# Editing a minibinder against a phage tail assembly chaperone-like protein

The starting design was a 92-residue helical minibinder directed at a phage tail assembly chaperone-like domain-containing protein. All structures and binding outcomes here came from computation, not measurement.

Target: MYYFSPETFGFYNSELHGKNIPVDAFVISDEDYESLVIEALPGTVLSLNSKGFPERISFDSQNTSEVERAWRNKVLESTQWLVIRDNEELEMGEGTTLNTEQFKELLAYRQALRDWPSAADFPDAEYRPVEPAWLESVLQERK

Starting binder: SKKSLNELRYIAGEKVYENSSDEVKEIFRKKLGIGFEPGSFFFNFDKKPKETQEALLKKYKEEDPKFYEAIIKLKEKSKKLVEKLKEEQKKQ

Structure prediction before any mutation:
Amino acid sequence: MYYFSPETFGFYNSELHGKNIPVDAFVISDEDYESLVIEALPGTVLSLNSKGFPERISFDSQNTSEVERAWRNKVLESTQWLVIRDNEELEMGEGTTLNTEQFKELLAYRQALRDWPSAADFPDAEYRPVEPAWLESVLQERK
Amino acid sequence: SKKSLNELRYIAGEKVYENSSDEVKEIFRKKLGIGFEPGSFFFNFDKKPKETQEALLKKYKEEDPKFYEAIIKLKEKSKKLVEKLKEEQKKQ
């Protein structure tokens, strides 16, 4: 009988491992063991799905250049209105919704986004440019 | 063709384990069971939240110091190898 541990990402056999099976391990079918371990395709890695069960995923589906460029473009598009509004408010002379520091942070963030494909750690999503802390709440208030 | 950073991390994990001593391999086999796949182990360990990684390392250091030392050693070697592979890939 096969077991899988989410902590170790290891597979265990009750006949071979006995008491060495991790406490977090759960039973998997012979069919699942065969598909996940024996029949593993090249270019795939084990990962956990949303239900905590092991699955094979392709490297091409994670942290690809295409995915990271699409993410970057989407963020640039979704924040453009803030730049436009701030500039219009300046022209009207009635003060701006973003203070000077927030606007500088926005522009710096947007520049880091433009430069993301050239960054040393691209396309590793863990190293994406970090958005200003205030940005998410402001975007959710959009008209 | 060029490989993604995640694939380079997987390959590096496989390679540093393959090149490790018989003692280190036995430590990992005893802990991680049958069908042990170094690349998947390190790939998923590195994706855990930092707090979770620290908690697991603390647990291993207390309960299985040899496994802890082996993990730290291979993680360090894997990081260096990833950087080497990234540089080699840029030359293409």

The binder's first helix laid E7 and Y10 against target F59, with Y10 also on V45. In a binder loop, I34 paired backbones with target F11, and E37 formed a salt bridge with target R56. From the third helix, S40, F41, F43 and N44 covered target T8, F9, V45 and L46. The fourth helix met target E7, while binder L5, R9 and K86 reached target D124 and D121.

Each variant was built on and compared with the reference, the best design up to that point. Edits always name binder residues.

## Variant 1: E37→Q and S40→G

E37 paired with target R56, and S40 rested on target L46 and hydrogen-bonded to its backbone. The prediction marked this variant as probably a worse binder, and it was dropped.

Q37 kept a hydrogen bond to R56, while G40 only grazed target V45. Losing the charge pair, the serine hydroxyl or both may have been responsible.

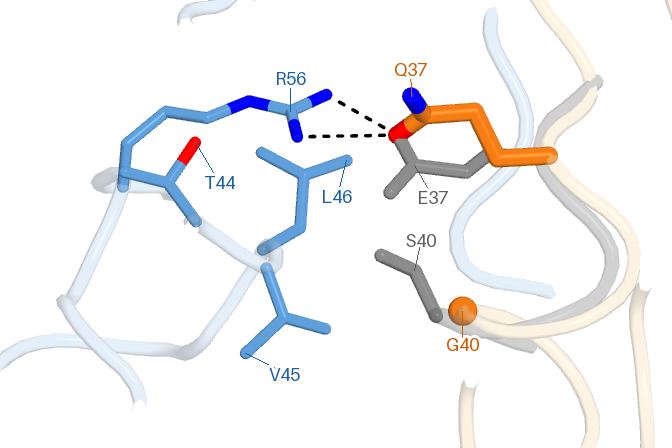
S40→G and E37→Q beside target T44, V45, L46 and R56, with old side chains gray, new ones orange and target residues blue. Each close-up shows one of several predicted models, with close polar atoms joined by dashes; some don't hold up in repeat predictions, and the text doesn't count them.

## Variant 2: E7→N and Y60→H

Binder E7 lay against target F59, and Y60 hydrogen-bonded to target E7. As I read the prediction, the pair was a loss for binding.

N7 still met F59, but the shorter H60 made no lasting contact. The links to target D121 and D124 also vanished, leaving no single clear cause.

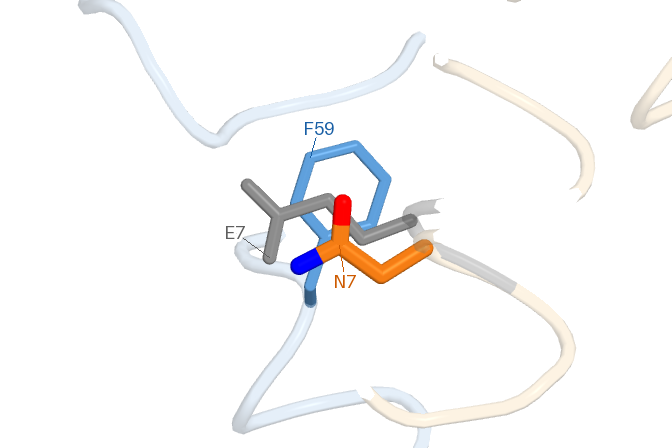
E7→N beside target F59.

## Variant 3: G13→A and F43→Y

G13, in the first helix, had no stable target contact, and F43 sat on target V45. This variant was predicted to bind far more tightly and became the reference.

Y43 covered both V45 and F59, while A13 stayed clear of the target. Broader ring packing may have helped, as may alanine's stronger preference for helices. The D124 contacts and Y60's hydrogen bond were lost, so they appeared dispensable.

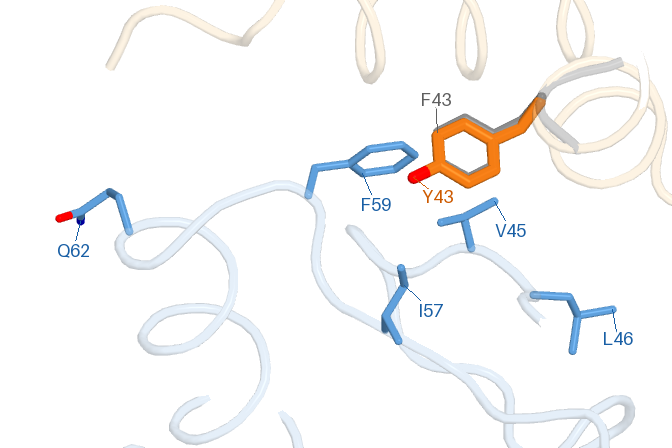
F43→Y among target V45, L46, I57, F59 and Q62.

## Variant 4: E37→D and N44→K

E37 held target R56, while N44 touched target F9 and hydrogen-bonded to the L46 backbone. The modelled grip on the target loosened sharply.

No reliable bound arrangement emerged. Aspartate has less reach than glutamate, and a long, charged lysine may not have fitted the amide's site, but either edit could have been the cause.

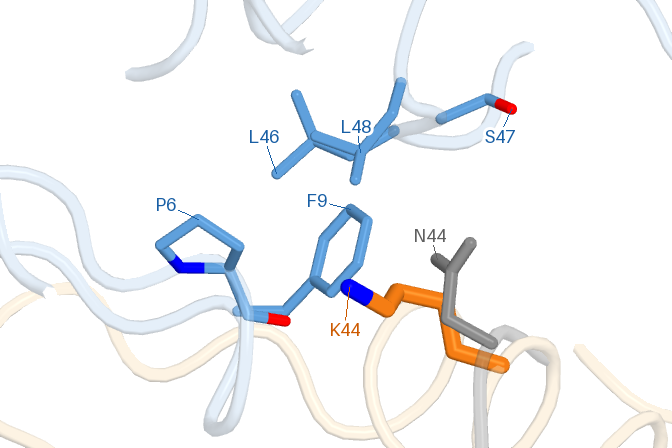
N44→K overlaid on the reference pose, near target P6, F9, L46, S47 and L48.

## Variant 5: Y10→K and Y60→R

Y10 spanned target V45 and F59, whereas Y60 now only brushed target E7. Carrying these edits, the binder was severely impaired in predicted binding.

Its position on the target became uncertain. Replacing a ring with a charge on a hydrophobic patch seemed the likelier problem, though R60 was not tested alone.

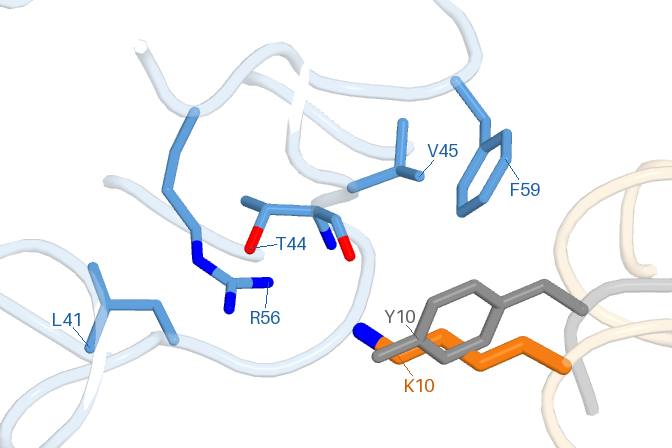
Y10→K overlaid on the reference pose, near target L41, T44, V45, R56 and F59.

## Variant 6: S1→Y and G33→W

S1 had no steady partner, and loop residue G33 skimmed target F11, Y12 and H17. The computed interaction lost strength against the reference.

Y1 stayed unengaged and W33 settled on H17. Neighbouring binder I34 gained target L16 but lost Y2 and F11, suggesting that the bulky indole displaced the loop.

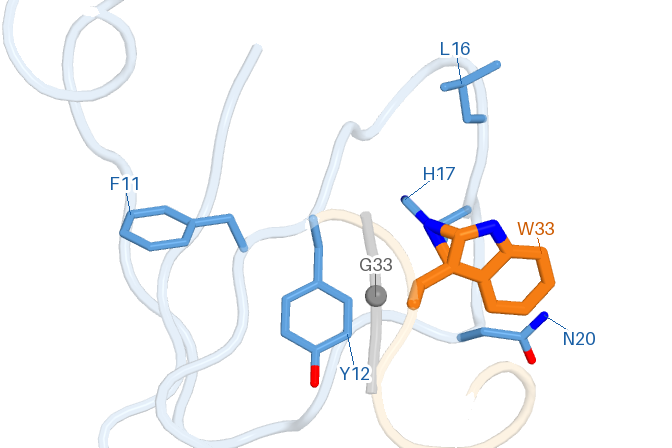
G33→W near target F11, Y12, L16, H17 and N20.

## Variant 7: E7→Q and K86→Y

Binder E7 rested on target F59, and K86, in the fifth helix, no longer held the target. The prediction read as probably a neutral change, and the reference stayed.

Q7 kept F59 and added a hydrogen bond to target N63, while Y86 found no partner. The charge at position 7 seemed unnecessary.

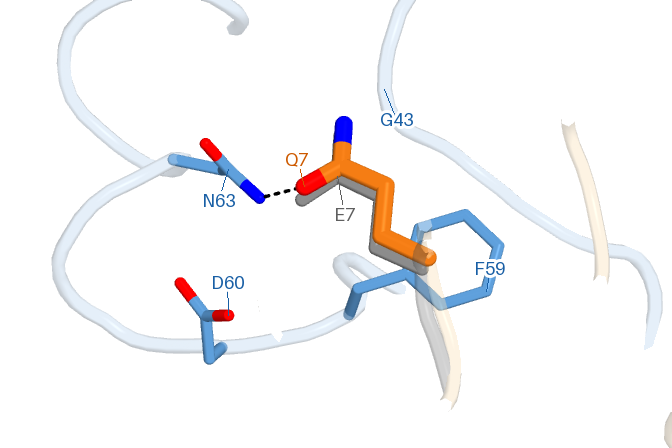
E7→Q near target G43, F59, D60 and N63.

## Variant 8: S1→R and Y10→I

S1 was unengaged, and Y10 covered target V45 and F59. To my eye, the prediction showed a large loss for binding.

R1 made no stable contact, I10 retained both partners, and Y60 regained its hydrogen bond, so the contacts did not explain the drop. Taken with Y10→K, it suggested that the patch prefers a broad, flat ring.

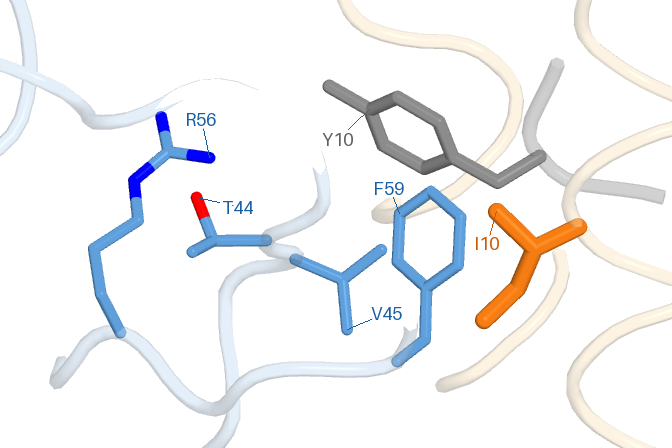
Y10→I beside target T44, V45, R56 and F59.

## Variant 9: E37→H and F41→W

E37 formed the salt bridge with target R56, and F41 leaned on target T8. This variant was expected to bind far less tightly than the reference.

H37 made only glancing contact with target V37, A40 and R56. W41 hydrogen-bonded to the T8 backbone and touched target F9. The broken salt bridge was a plausible cause, though tryptophan's bulk could have contributed.

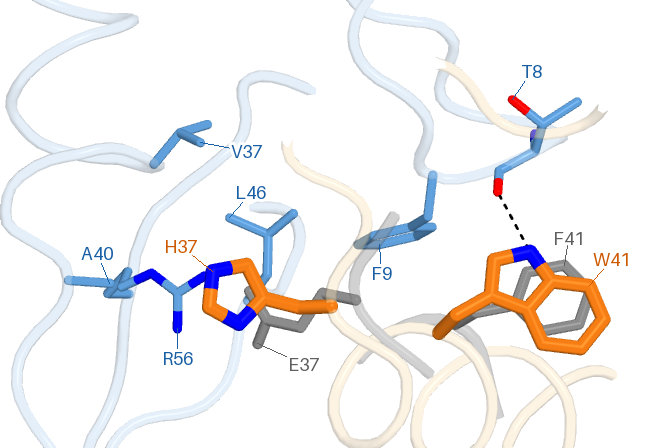
E37→H and F41→W among target T8, F9, V37, A40, L46 and R56.

## Variant 10: E7→Y and I34→T

Binder E7 touched target F59. I34 nestled among target Y2, F11, Y12, H17 and Y33, pairing backbones with F11. The predicted grip loosened.

Y7 still met F59. T34 kept the backbone bond but none of the packing, probably being too small and polar for this aromatic pocket.

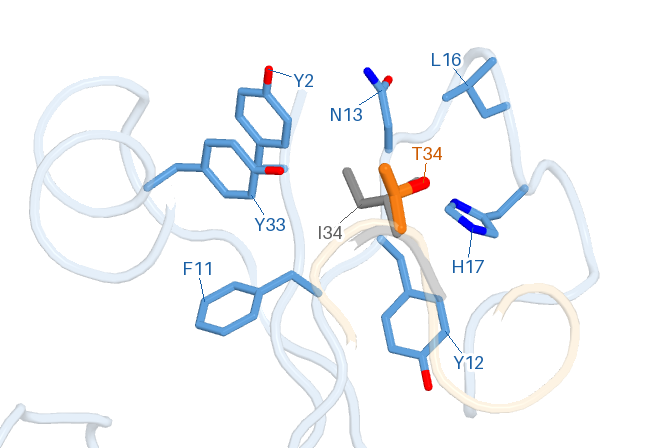
I34→T among target Y2, F11, Y12, N13, L16, H17 and Y33.

## Variant 11: I34→G and S40→A

I34 filled that pocket, and S40 bonded to the backbone of target L46. With these edits, computed binding was impaired relative to the reference.

G34 lost both packing and backbone pairing, scarcely reaching target H17. A40 touched L46 but lacked a hydroxyl to bond with it. Either loss could have mattered.

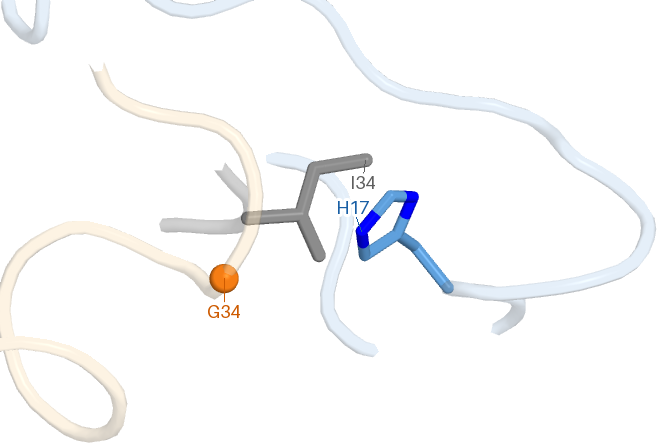
I34→G beside target H17, with the old binder overlaid on the new pose.

## Variant 12: Y43→L and Y60→K

Y43 bridged target V45 and F59, and Y60 lightly touched target E7. The modelled interaction was weaker than the reference's.

L43 retained only F59, and K60 found no steady partner. Binder L56 and K59 also let go of target E7. Reduced hydrophobic coverage and a detached fourth helix were both possible reasons.

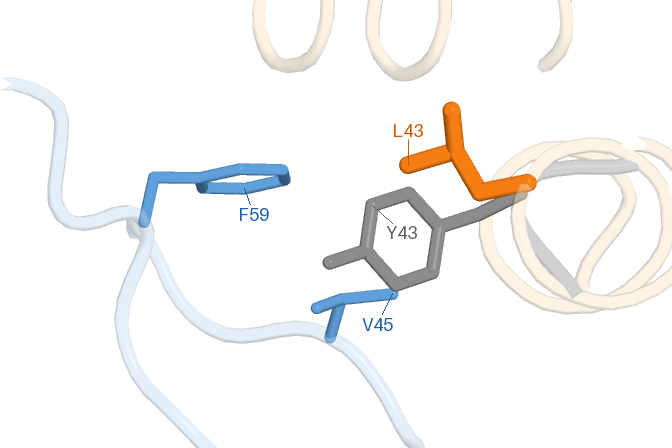
Y43→L beside target V45 and F59, with the old binder overlaid on the new pose.

## Variant 13: S40→M and N44→D

S40 and N44 both hydrogen-bonded to the backbone of target L46. The prediction pointed to a much worse binder.

No trustworthy pose was found. Methionine is bulkier than serine, and neither it nor ionized aspartate can donate a side-chain hydrogen bond, so this polar anchor probably failed.

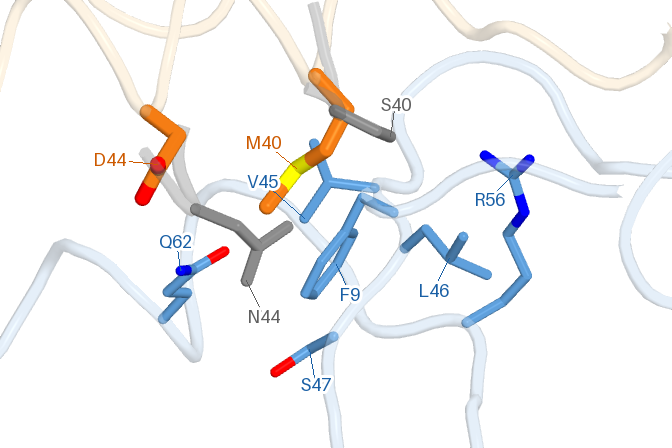
S40→M and N44→D near target F9, V45, L46, S47, R56 and Q62.

## Variant 14: L32→A and F41→H

L32, in the second helix, and F41 both pressed on target T8. I read the pair as a non-event for predicted binding, and it was not kept.

A32 made a backbone hydrogen bond to target Y12, H41 bonded to the T8 backbone, and binder R29 gained a backbone bond to target H17. These polar contacts may have offset the lost packing.

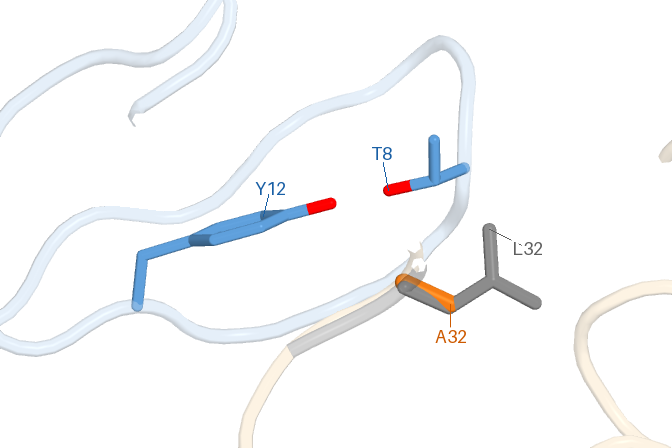
L32→A near target T8 and Y12.

## Variant 15: Y43→F and I72→L

Y43 lay across target V45 and F59, while I72, in the fifth helix, had no target partner. This variant was predicted to bind about as tightly as the reference, which stayed.

F43 met target V45 and I57, and L72 remained unengaged. The tyrosine hydroxyl thus looked optional, hinting that G13→A contributed to the earlier gain.

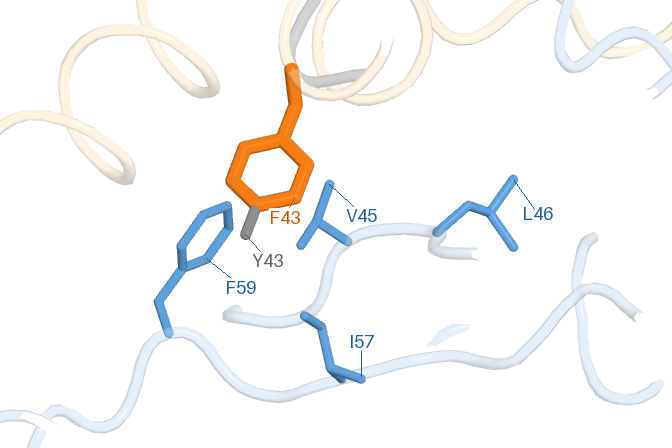
Y43→F near target V45, L46, I57 and F59, with the old binder overlaid on the new pose.

## Variant 16: E26→K and P38→V

Neither E26, in the second helix, nor P38, in the third, held the target. The modelled grip tightened, and this variant became the reference.

Neither new side chain made steady contact either. Binder L32 gained backbone pairing with target F11, Y60 recovered its bond to target E7, and I34 lost target Y33. The benefit was presumably indirect, perhaps a resettling of the intervening loop.

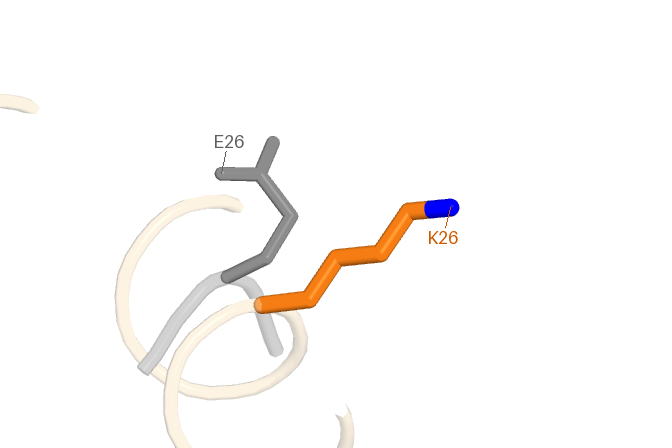
E26→K, with no target residue close enough to be drawn.

## The resulting design

Variant 16 was the best overall, carrying G13→A, E26→K, P38→V and F43→Y. It had a confidently modelled interface and was predicted to bind far better than the start.

Final binder: SKKSLNELRYIAAEKVYENSSDEVKKIFRKKLGIGFEVGSFFYNFDKKPKETQEALLKKYKEEDPKFYEAIIKLKEKSKKLVEKLKEEQKKQ

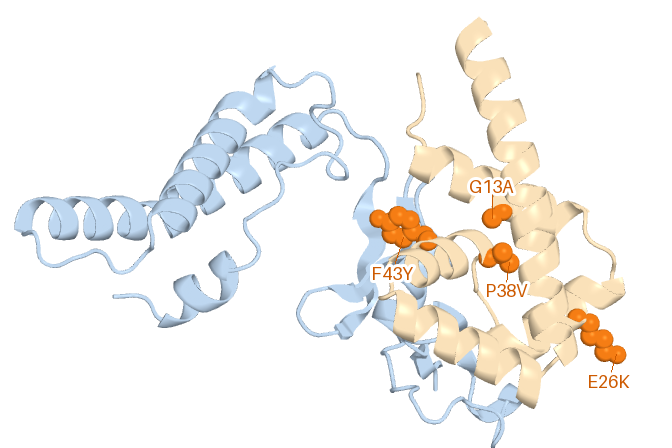
The whole final complex, target pale blue and binder pale orange, with side chains that differ from the start as orange spheres.

## What this target wants

Because edits came in pairs, each assignment is an inference. The predictions favored aromatic rings at binder positions 10 and 43 over the target's V45, I57 and F59 patch. They favored isoleucine at 34, packed near target F11 and paired with its backbone, and glutamate at 37 facing target R56. Small hydrogen-bond donors, S40 and N44, suited the target L46 backbone.

Binder positions 7, 32 and 41 tolerated some substitutions, and contacts with target D121 and D124 appeared unnecessary. Edits without direct contact, at 13, 26 and 38, were worth carrying along. The predictions argued against bulk at 33, small residues at 34, non-aromatic residues at 10 and 43, shortening or neutralizing E37, and charge at 44.